The surface this binder covered on its target, the protein with UniProt accession B1L550, ran across leucine-bearing strands, one face of a neighbouring helix and a proline-containing loop. The binder was an 80-residue minibinder that met this patch with two helices. All structures and binding changes here came from a computational model judging predicted interfaces, and none was measured.

Target sequence: MRLPEELLERARDIHSEAPSHRIKLDRVGSFGLKVPVEFKGFLLLAEADVWVSLPEGRRGVDLSRQVEAIYELSNPPKDPFSLCREAAISLLEKLNYADSSGVSIRFDAPLQDGESLKYYGVEISSIASDEIINKIRVEILGMTACPCTAELIRAYKSSEIAATHTQRSLGILEVSTKAEHPDPDKLASIIERAMSSPLRTYTKRPDEGGLVIRSLSNARLAEDVVREMIHLFLEEFGHLPEDTHILAAVRSMESVHMHDIYAERSFSLDEIRKEISSH

Starting binder: SKVEIRFEGDDPWAFRWALEFMRYMAKWYGAEVEYRIEGDRLTIKITGLPERIRRYLARLAEFLAERFGVEVEYTIEDKE

Co-folded model of the target and the binder:
């Protein structure tokens, strides 16, 4: 049933009223929208969140304007980084009572993996106010091999066999910066290079054997995977603004344990440089 | 309040993509969707969308047709 449109002229504009409790809100928006994006020649159906701040004197947000802002910019489909920034700016312009706006876009990024594709997780966001802050989180699985068990087995069978447990580990890099979003493929590469070996979508026995040998030859503690991720990040992205904030983490799904192992470090670029130079 | 989009071509991925997104948009607006797949032909009919969204879907359908090399036709009705 559709109500007569002339009622709109007589109804109160609830959203523009003052609320009973004058409390500002940090994020009011529409979450879990599906939007088309073009990423490196692939047409993807991404998931997006859009929001604005709400001042204490305004009762509600025009949620239909929020949704329209991102959809207007999503056709024709374009790269998710441009969509993210432009939508955040558009929200702040269209909803002029807000002090800030934000857009997040999530998708699985394809990577070439031999003759197949593999995927890694990407979430980008842009938060607009008097400036724009860009954030990217990349998650990719790799293989890790335990060095402690490898050393124990070496000691037992002194000359012949390198063996240890191997497992999938999730590597995470998250970057918050005033600069443009870092390239997600470069972040994914840093994570994979920090692992004992990459994971493949498809392997035949000779290739599978090679991955295992590589992982055994590059056994690393989860802690040292995080340290290596930081080292490689600084080599590639040390030029970013000094107040750029990074989180590097690994969650290892240990094959011989009932539970996961987790290691994490967060830092700003200026903080980590002082730490490294003091040693 | 009606839009009908008819794709013709041999691209099952494009059909699934278009159908998934257009059903999502219909759900968002509380619109009704009917669809039929007959060989190389996909027909999607949506009732209850605002004019702006009907035009949005028509433009997106043209983009998909160009992108994937399929044919598209559509009909937009402004009134019930």
């Amino acid at each position: 049933m559709r109500l007569p449109e002339e009622l709109l002229e007589r109804a109160r504009d609830i959203h523009s009223e003052a609320p009973s409790h004058r409390i500002k809100l940090d994020r009011v928006g529409s979450f879990g929208l599906k939007v088309p994006v073009e990423f490196k020649g692939f047409l993807l159906l991404a998931e997006a969140d859009v929001w604005v701040s709400l001042p204490e004197g305004r009762r509600g947000v025009d949620l239909s304007r929020q949704v329209e802002a991102i959809y207007e910019l999503s056709n024709p489909p374009k790269d998710p980084f441009s969509l993210c920034r432009e939508a955040a700016i558009s929200l702040l312009e269209k909803l002029n009572y807000a002090d800030s706006s934000g857009v997040s876009i999530r998708f699985d990024a394809p990577l070439q993996d031999g003759e197949s594709l593999k995927y890694y997780g990407v979430e980008i966001s842009s938060i607009a106010s008097d400036e724009i802050i860009n954030k990217i989180r990349v998650e990719i699985l790799g293989m890790t091999a335990c060095p402690c068990t490898a050393e124990l087995i070496r000691a037992y069978k002194s000359s012949e066999i390198a063996a240890t447990h191997t497992q999938r580990s999730l590597g995470i890099l998250e970057v918050s910066t005033k600069a443009e979003h870092p390239d997600p493929d470069k972040l994914a590469s840093i994570i994979e290079r920090a692992m004992s070996s990459p994971l493949r979508t498809y392997t035949k026995r000779p290739d599978e054997g090679g991955l295992v040998i590589r992982s055994l030859s590059n056994a690393r503690l989860a802690e040292d995977v995080v340290r290596e991720m930081i080292h490689l990040f600084l080599e590639e992205f040390g030029h970013l603004p000094e107040d750029t904030h990074i989180l590097a983490a690994v969650r290892s799904m240990e094959s011989v344990h009932m539970h996961d192992i987790y290691a994490e470090r967060s830092f700003s670029l200026d903080e980590i440089r002082k730490e490294i130079s003091s040693h | 309040s009606k839009v009908e989009i008819r794709f013709e071509g041999d691209d099952p991925w494009a059909f699934r993509w278009a159908l998934e997104f257009m059903r999502y948009m219909a759900k968002w607006y509380g619109a009704e969707v009917e669809y039929r797949i007959e060989g190389d032909r996909l027909t999607i009919k949506i009732t209850g969308l605002p004019e702006r969204i009907r035009r949005y879907l028509a433009r997106l359908a043209e983009f998909l047709a160009e992108r994937f090399g399929v044919e598209v036709e559509y009909t937009i009705e402004d009134k019930e």

At the start, the binder's first helix laid Trp17, Phe21, Tyr24 and Trp28 along the target's strands, while its second helix brought Tyr56, Leu60 and Phe63 to the loop. Each round mutated the best design so far, the incumbent, and was judged against it.

In round 1, the p.Tyr56Trp variant was predicted to be an equivalent binder to the starting design. Tyr56 had rested against target Tyr71 and Asn75 and hydrogen-bonded to Ser74. The indole kept that packing but bonded to the Tyr71 backbone in place of Ser74, apparently an even trade. The mutation was not kept.

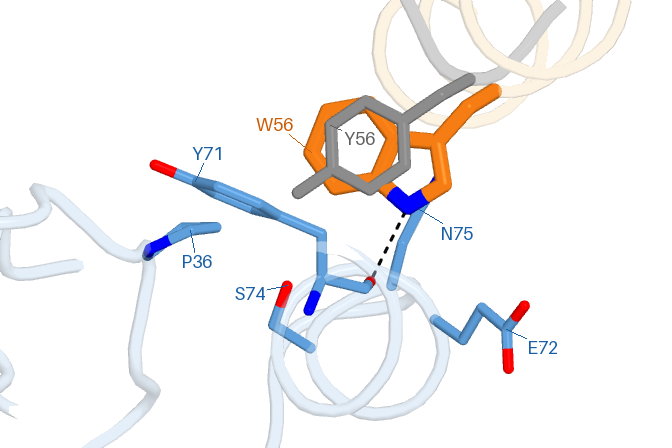
Binder p.Tyr56Trp, with the old side chain in gray, the new one in orange, and target residues including Tyr71, Ser74 and Asn75 in blue. Throughout, dashed lines are the polar contacts of just the one model drawn; the text goes by what most predictions agree on, which may be fewer bonds.

Under p.Met25Tyr/p.Tyr56Ile, in round 2, the modelled interface became far weaker. Both original residues, one from each binder helix, had leaned on target Tyr71. The variant could not be placed reliably, so there were no new contacts to read. Crowding at position 25 or loss of the ring at 56 could have been responsible.

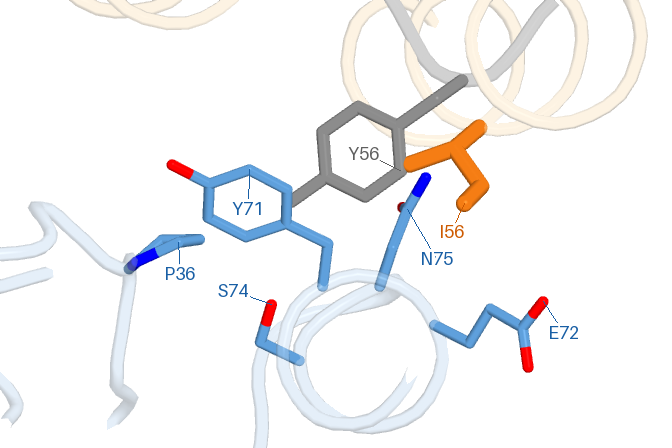
Binder p.Tyr56Ile beside target Tyr71, Ser74 and Asn75.

Round 3 introduced p.Tyr24Glu/p.Trp28Tyr into the first helix, which lowered the predicted affinity. Tyr24 had covered target Leu33 and Lys34 and hydrogen-bonded to the Lys34 backbone, whereas glutamate only lay against Lys34. Tyr28 retained the tryptophan's contact with target Val67 but left Leu33, bonding to the backbones of Leu63 and Ser64. This round alone could not divide the blame.

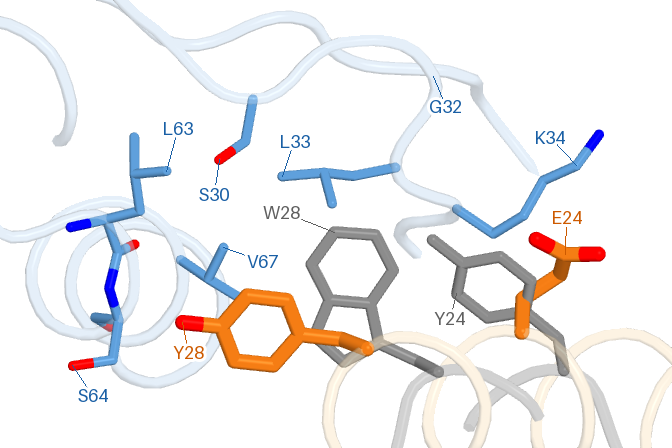
Binder p.Tyr24Glu/p.Trp28Tyr with target Leu33, Lys34, Leu63, Ser64 and Val67.

In round 4, p.Trp28Tyr alone favored complex formation in the model and became the incumbent. The tyrosine touched target Leu33 and Val67 just as the tryptophan had, so the contacts did not explain the gain. The result did point to Glu24 as the liability in the previous round.

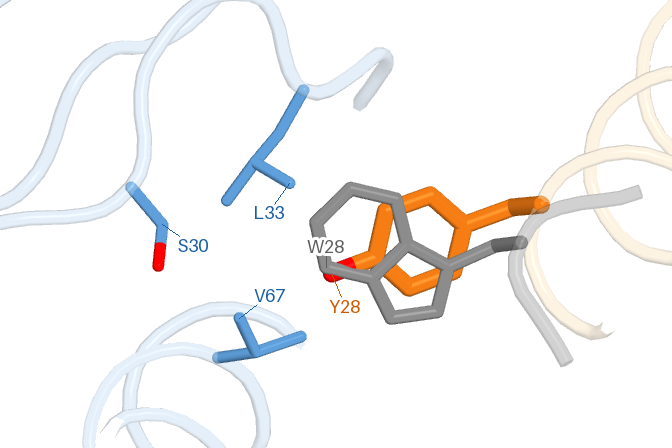
Binder p.Trp28Tyr near target Ser30, Leu33 and Val67.

Round 5's p.Tyr56Trp/p.Phe63Tyr left the binder on par with the incumbent in computed binding. Trp56 repeated its hydrogen-bond swap. Further along the second helix, Phe63 had sat against target Leu43, Pro76 and Pro77; tyrosine kept the prolines, gave up Leu43 and offered its hydroxyl to target Glu38. Neither mutation was adopted.

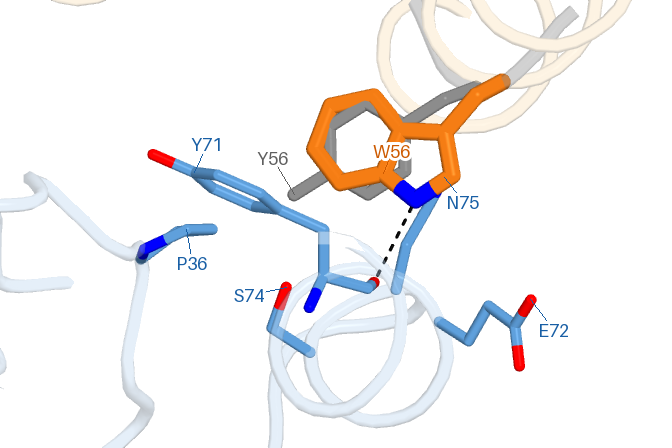
Binder p.Tyr56Trp with target Pro36, Tyr71, Ser74 and Asn75.

In the p.Tyr24Glu/p.Tyr56Trp variant of round 6, predicted recognition of the target was slightly poorer than in the incumbent. Glu24 formed a salt bridge with target Lys34 this time, but again lacked the Leu33 contact and the backbone hydrogen bond. Trp56 made its usual contacts and also reached target Pro36. Since that mutation had been neutral alone, the likeliest reading was that a charge pair did not quite replace the ring and hydroxyl of Tyr24.

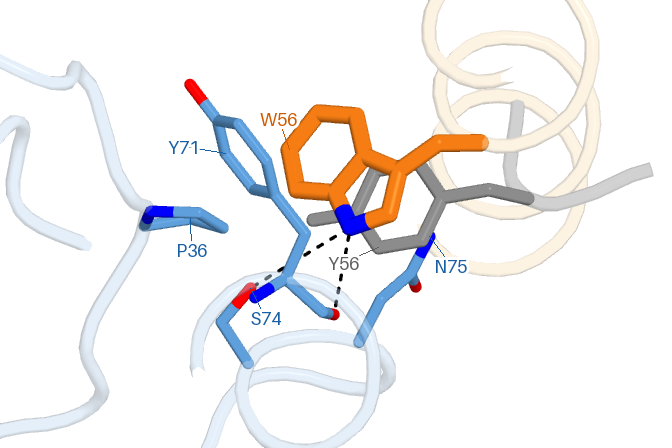
Binder p.Tyr56Trp among target Pro36, Tyr71, Ser74 and Asn75.

Round 7's p.Phe63Tyr/p.Val70Ile variant was a stronger predicted binder than the incumbent, and both mutations were carried forward. Tyr63 again exchanged target Leu43 for packing and a hydrogen bond with Glu38, while its ring stayed on Pro76 and Pro77. Tyrosine is chemically suited to a spot where prolines adjoin a carboxylate. Binder position 70, in a loop, had no lasting target contact with either side chain. Still, Tyr63 had brought no gain alongside Trp56 in round 5, so an indirect contribution from Ile70 remained possible.

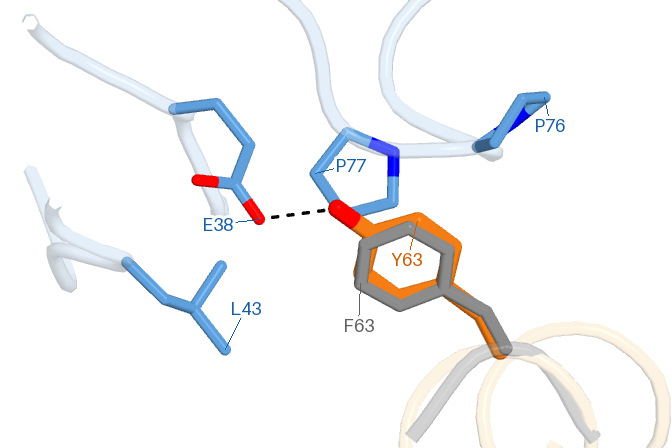
Binder p.Phe63Tyr with target Glu38, Leu43, Pro76 and Pro77.

With p.Tyr63Trp/p.Arg67Leu in round 8, the computed interface became weaker. Trp63 held the prolines and regained target Leu43 but lost the hydrogen bond to Glu38. Arg67, a helical turn away, had made a salt bridge to that same glutamate and a hydrogen bond to the target's Gly41 backbone; leucine merely grazed Leu43. Removing these polar links probably caused the loss, though neither mutation was tested separately.

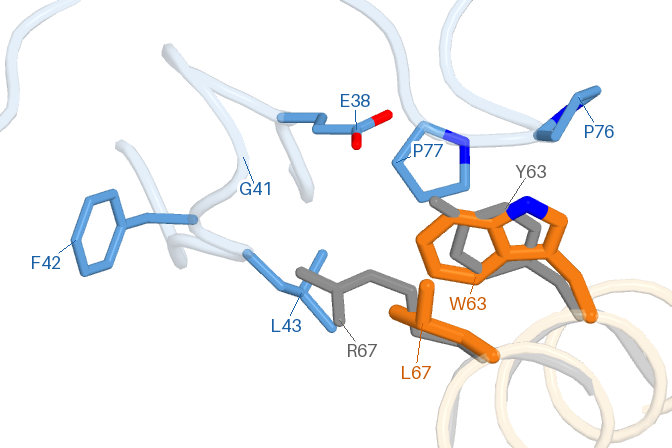
Binder p.Tyr63Trp/p.Arg67Leu with target Glu38, Gly41, Leu43, Pro76 and Pro77.

Introducing p.Ile37Leu/p.Glu38Asp/p.Tyr56Trp/p.Leu60Phe in round 9 kept the predicted affinity about where it was, and the incumbent stayed. The binder's own positions 37 and 38 lay on its second strand and did not engage the target. Trp56 behaved as in round 1, and Phe60 extended the leucine's contact with target Pro77 to Pro36 and Asn75. Meanwhile binder Arg52 and Tyr63 lost packing against target Glu68 and Glu38, respectively, which may have offset the wider coverage.

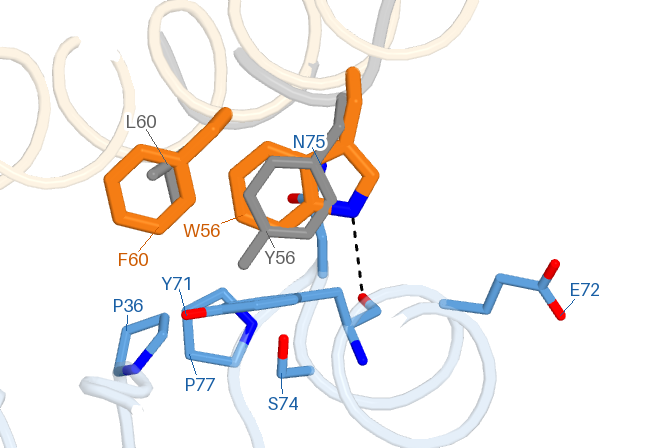
Binder p.Tyr56Trp/p.Leu60Phe with target Pro36, Tyr71, Asn75 and Pro77.

In round 10, p.Tyr56Trp/p.Thr75Arg left modelled complex formation essentially unaffected and was set aside. Trp56 once more traded the bond to target Ser74 for one to the Tyr71 backbone, and it touched Pro36. Binder position 75, on the fourth strand, made no persistent contact as threonine or arginine.

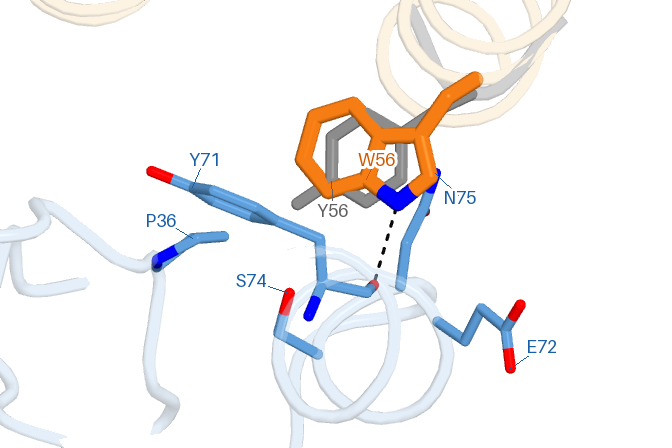
Binder p.Tyr56Trp alongside target Pro36, Tyr71 and Asn75.

Round 11's p.Glu38Asp/p.Thr47Glu/p.Leu60Phe put the binder level with the incumbent in predicted binding, so nothing was retained. The two acidic replacements sat on binder strands, outside the interface. Phe60 added target Pro36 to the existing Pro77 contact, but the larger ring brought no clear benefit in this combination.

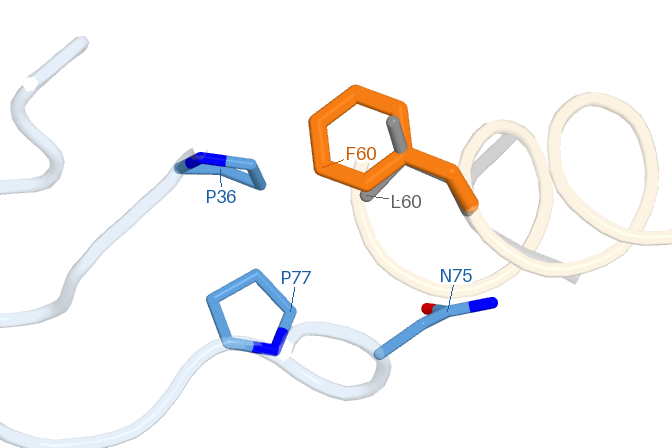
Binder p.Leu60Phe near target Pro36, Asn75 and Pro77.

In round 12's p.Trp13Tyr/p.Met25Leu/p.Tyr56Trp/p.Leu60Phe variant, computed recognition was slightly improved, and all four mutations entered the incumbent. On the first helix, position 13 only brushed target Leu43 before and after, while Leu25 kept just a trace of the methionine's contact with Tyr71. Trp56 and Phe60 spread over target Tyr71, Asn75, Pro36 and Pro77 as in round 9. Because that earlier combination had only tied, the first-helix changes may have helped accommodate the larger rings, but no single mutation could be credited.

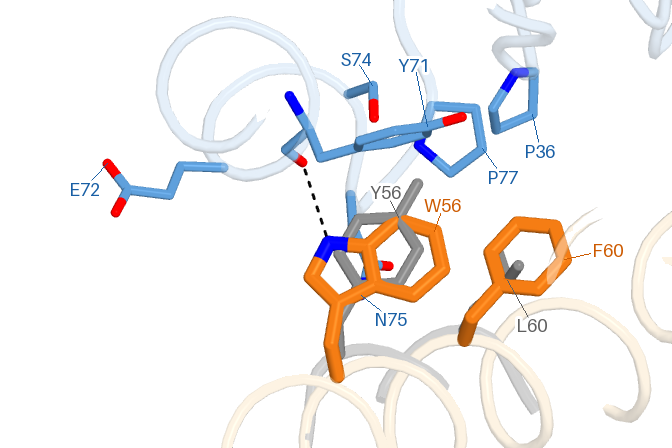
Binder p.Tyr56Trp/p.Leu60Phe beside target Pro36, Tyr71, Asn75 and Pro77.

The p.Arg52Asn variant of round 13 was predicted to bind about as well as the incumbent, which stayed in place. Arg52, on the second helix, had formed a salt bridge with target Glu68, which the shorter, neutral asparagine hardly reached. The bridge therefore seemed to contribute little, as is common when water competes for a charge pair.

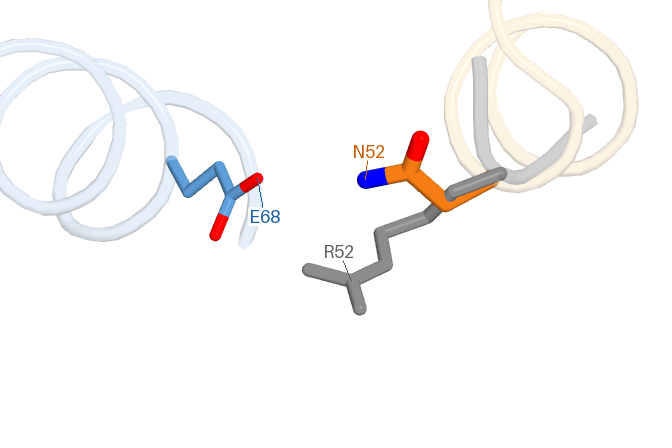
Binder p.Arg52Asn and target Glu68.

Under p.Trp17Met/p.Phe60Asn, in round 14, the predicted interface became far weaker. Trp17 had lain across target Pro36, Leu43, Leu44 and Leu45 and hydrogen-bonded to the Leu43 backbone, while Phe60 had covered Pro36, Asn75 and Pro77. No trustworthy bound arrangement emerged for the variant. Taking a ring from each helix plausibly dismantled the hydrophobic centre of the interface, although the two effects could not be separated.

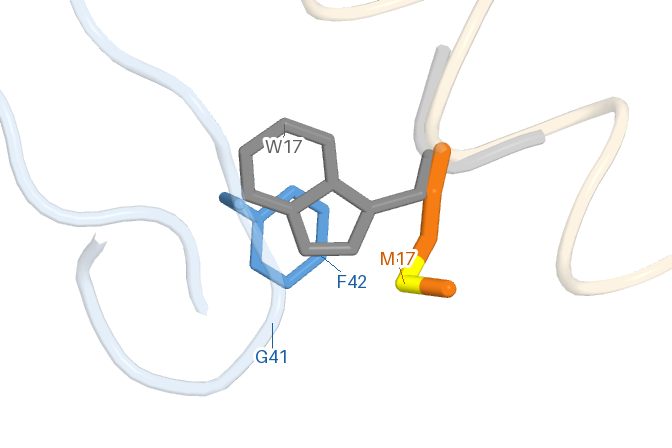
Binder p.Trp17Met near target Gly41 and Phe42, with the old binder overlaid on the new pose.

The best design overall was the one from round 12, carrying p.Trp13Tyr/p.Met25Leu/p.Trp28Tyr/p.Tyr56Trp/p.Leu60Phe/p.Phe63Tyr/p.Val70Ile. Its predicted binding was far better than that of the start, with moderate confidence in the modelled interface.

Final binder: SKVEIRFEGDDPYAFRWALEFMRYLAKYYGAEVEYRIEGDRLTIKITGLPERIRRWLARFAEYLAERFGIEVEYTIEDKE

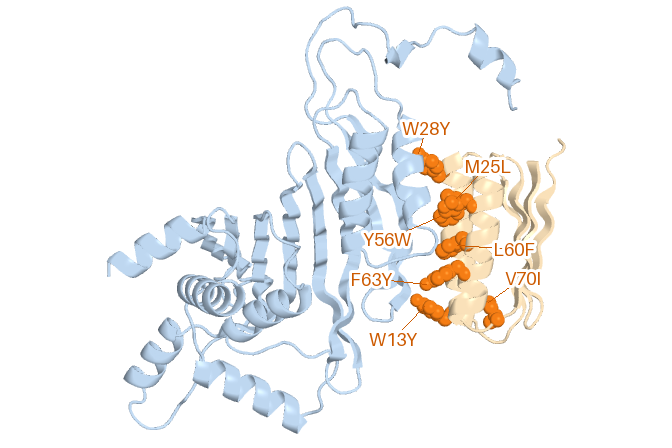
The whole final complex, with the target in pale blue, the binder in pale orange and the side chains that differ from the start as orange spheres.

For this target, the predictions favored an aromatic face with a few well-placed polar groups. On the binder's first helix, that meant Trp17 and Phe21 over target Pro36 and Leu45 (Phe21 was never varied), Tyr24 against Leu33 and Lys34, and tyrosine in preference to tryptophan at 28, beside Leu33 and Val67. On the second helix, it meant tyrosine or tryptophan at 56 against target Tyr71 and Asn75, leucine or phenylalanine at 60 over Pro77, and Tyr63 with Arg67 as partners for target Glu38. The salt bridge from binder Arg52 looked dispensable, and variants with mutations on the binder's strands gained nothing.

The predictions disfavored glutamate at binder position 24 and the joint replacement of Tyr63 and Arg67 with more hydrophobic residues. They were harshest on the paired changes at 25 and 56 and at 17 and 60, each of which replaced at least one aromatic interface residue with a non-aromatic one.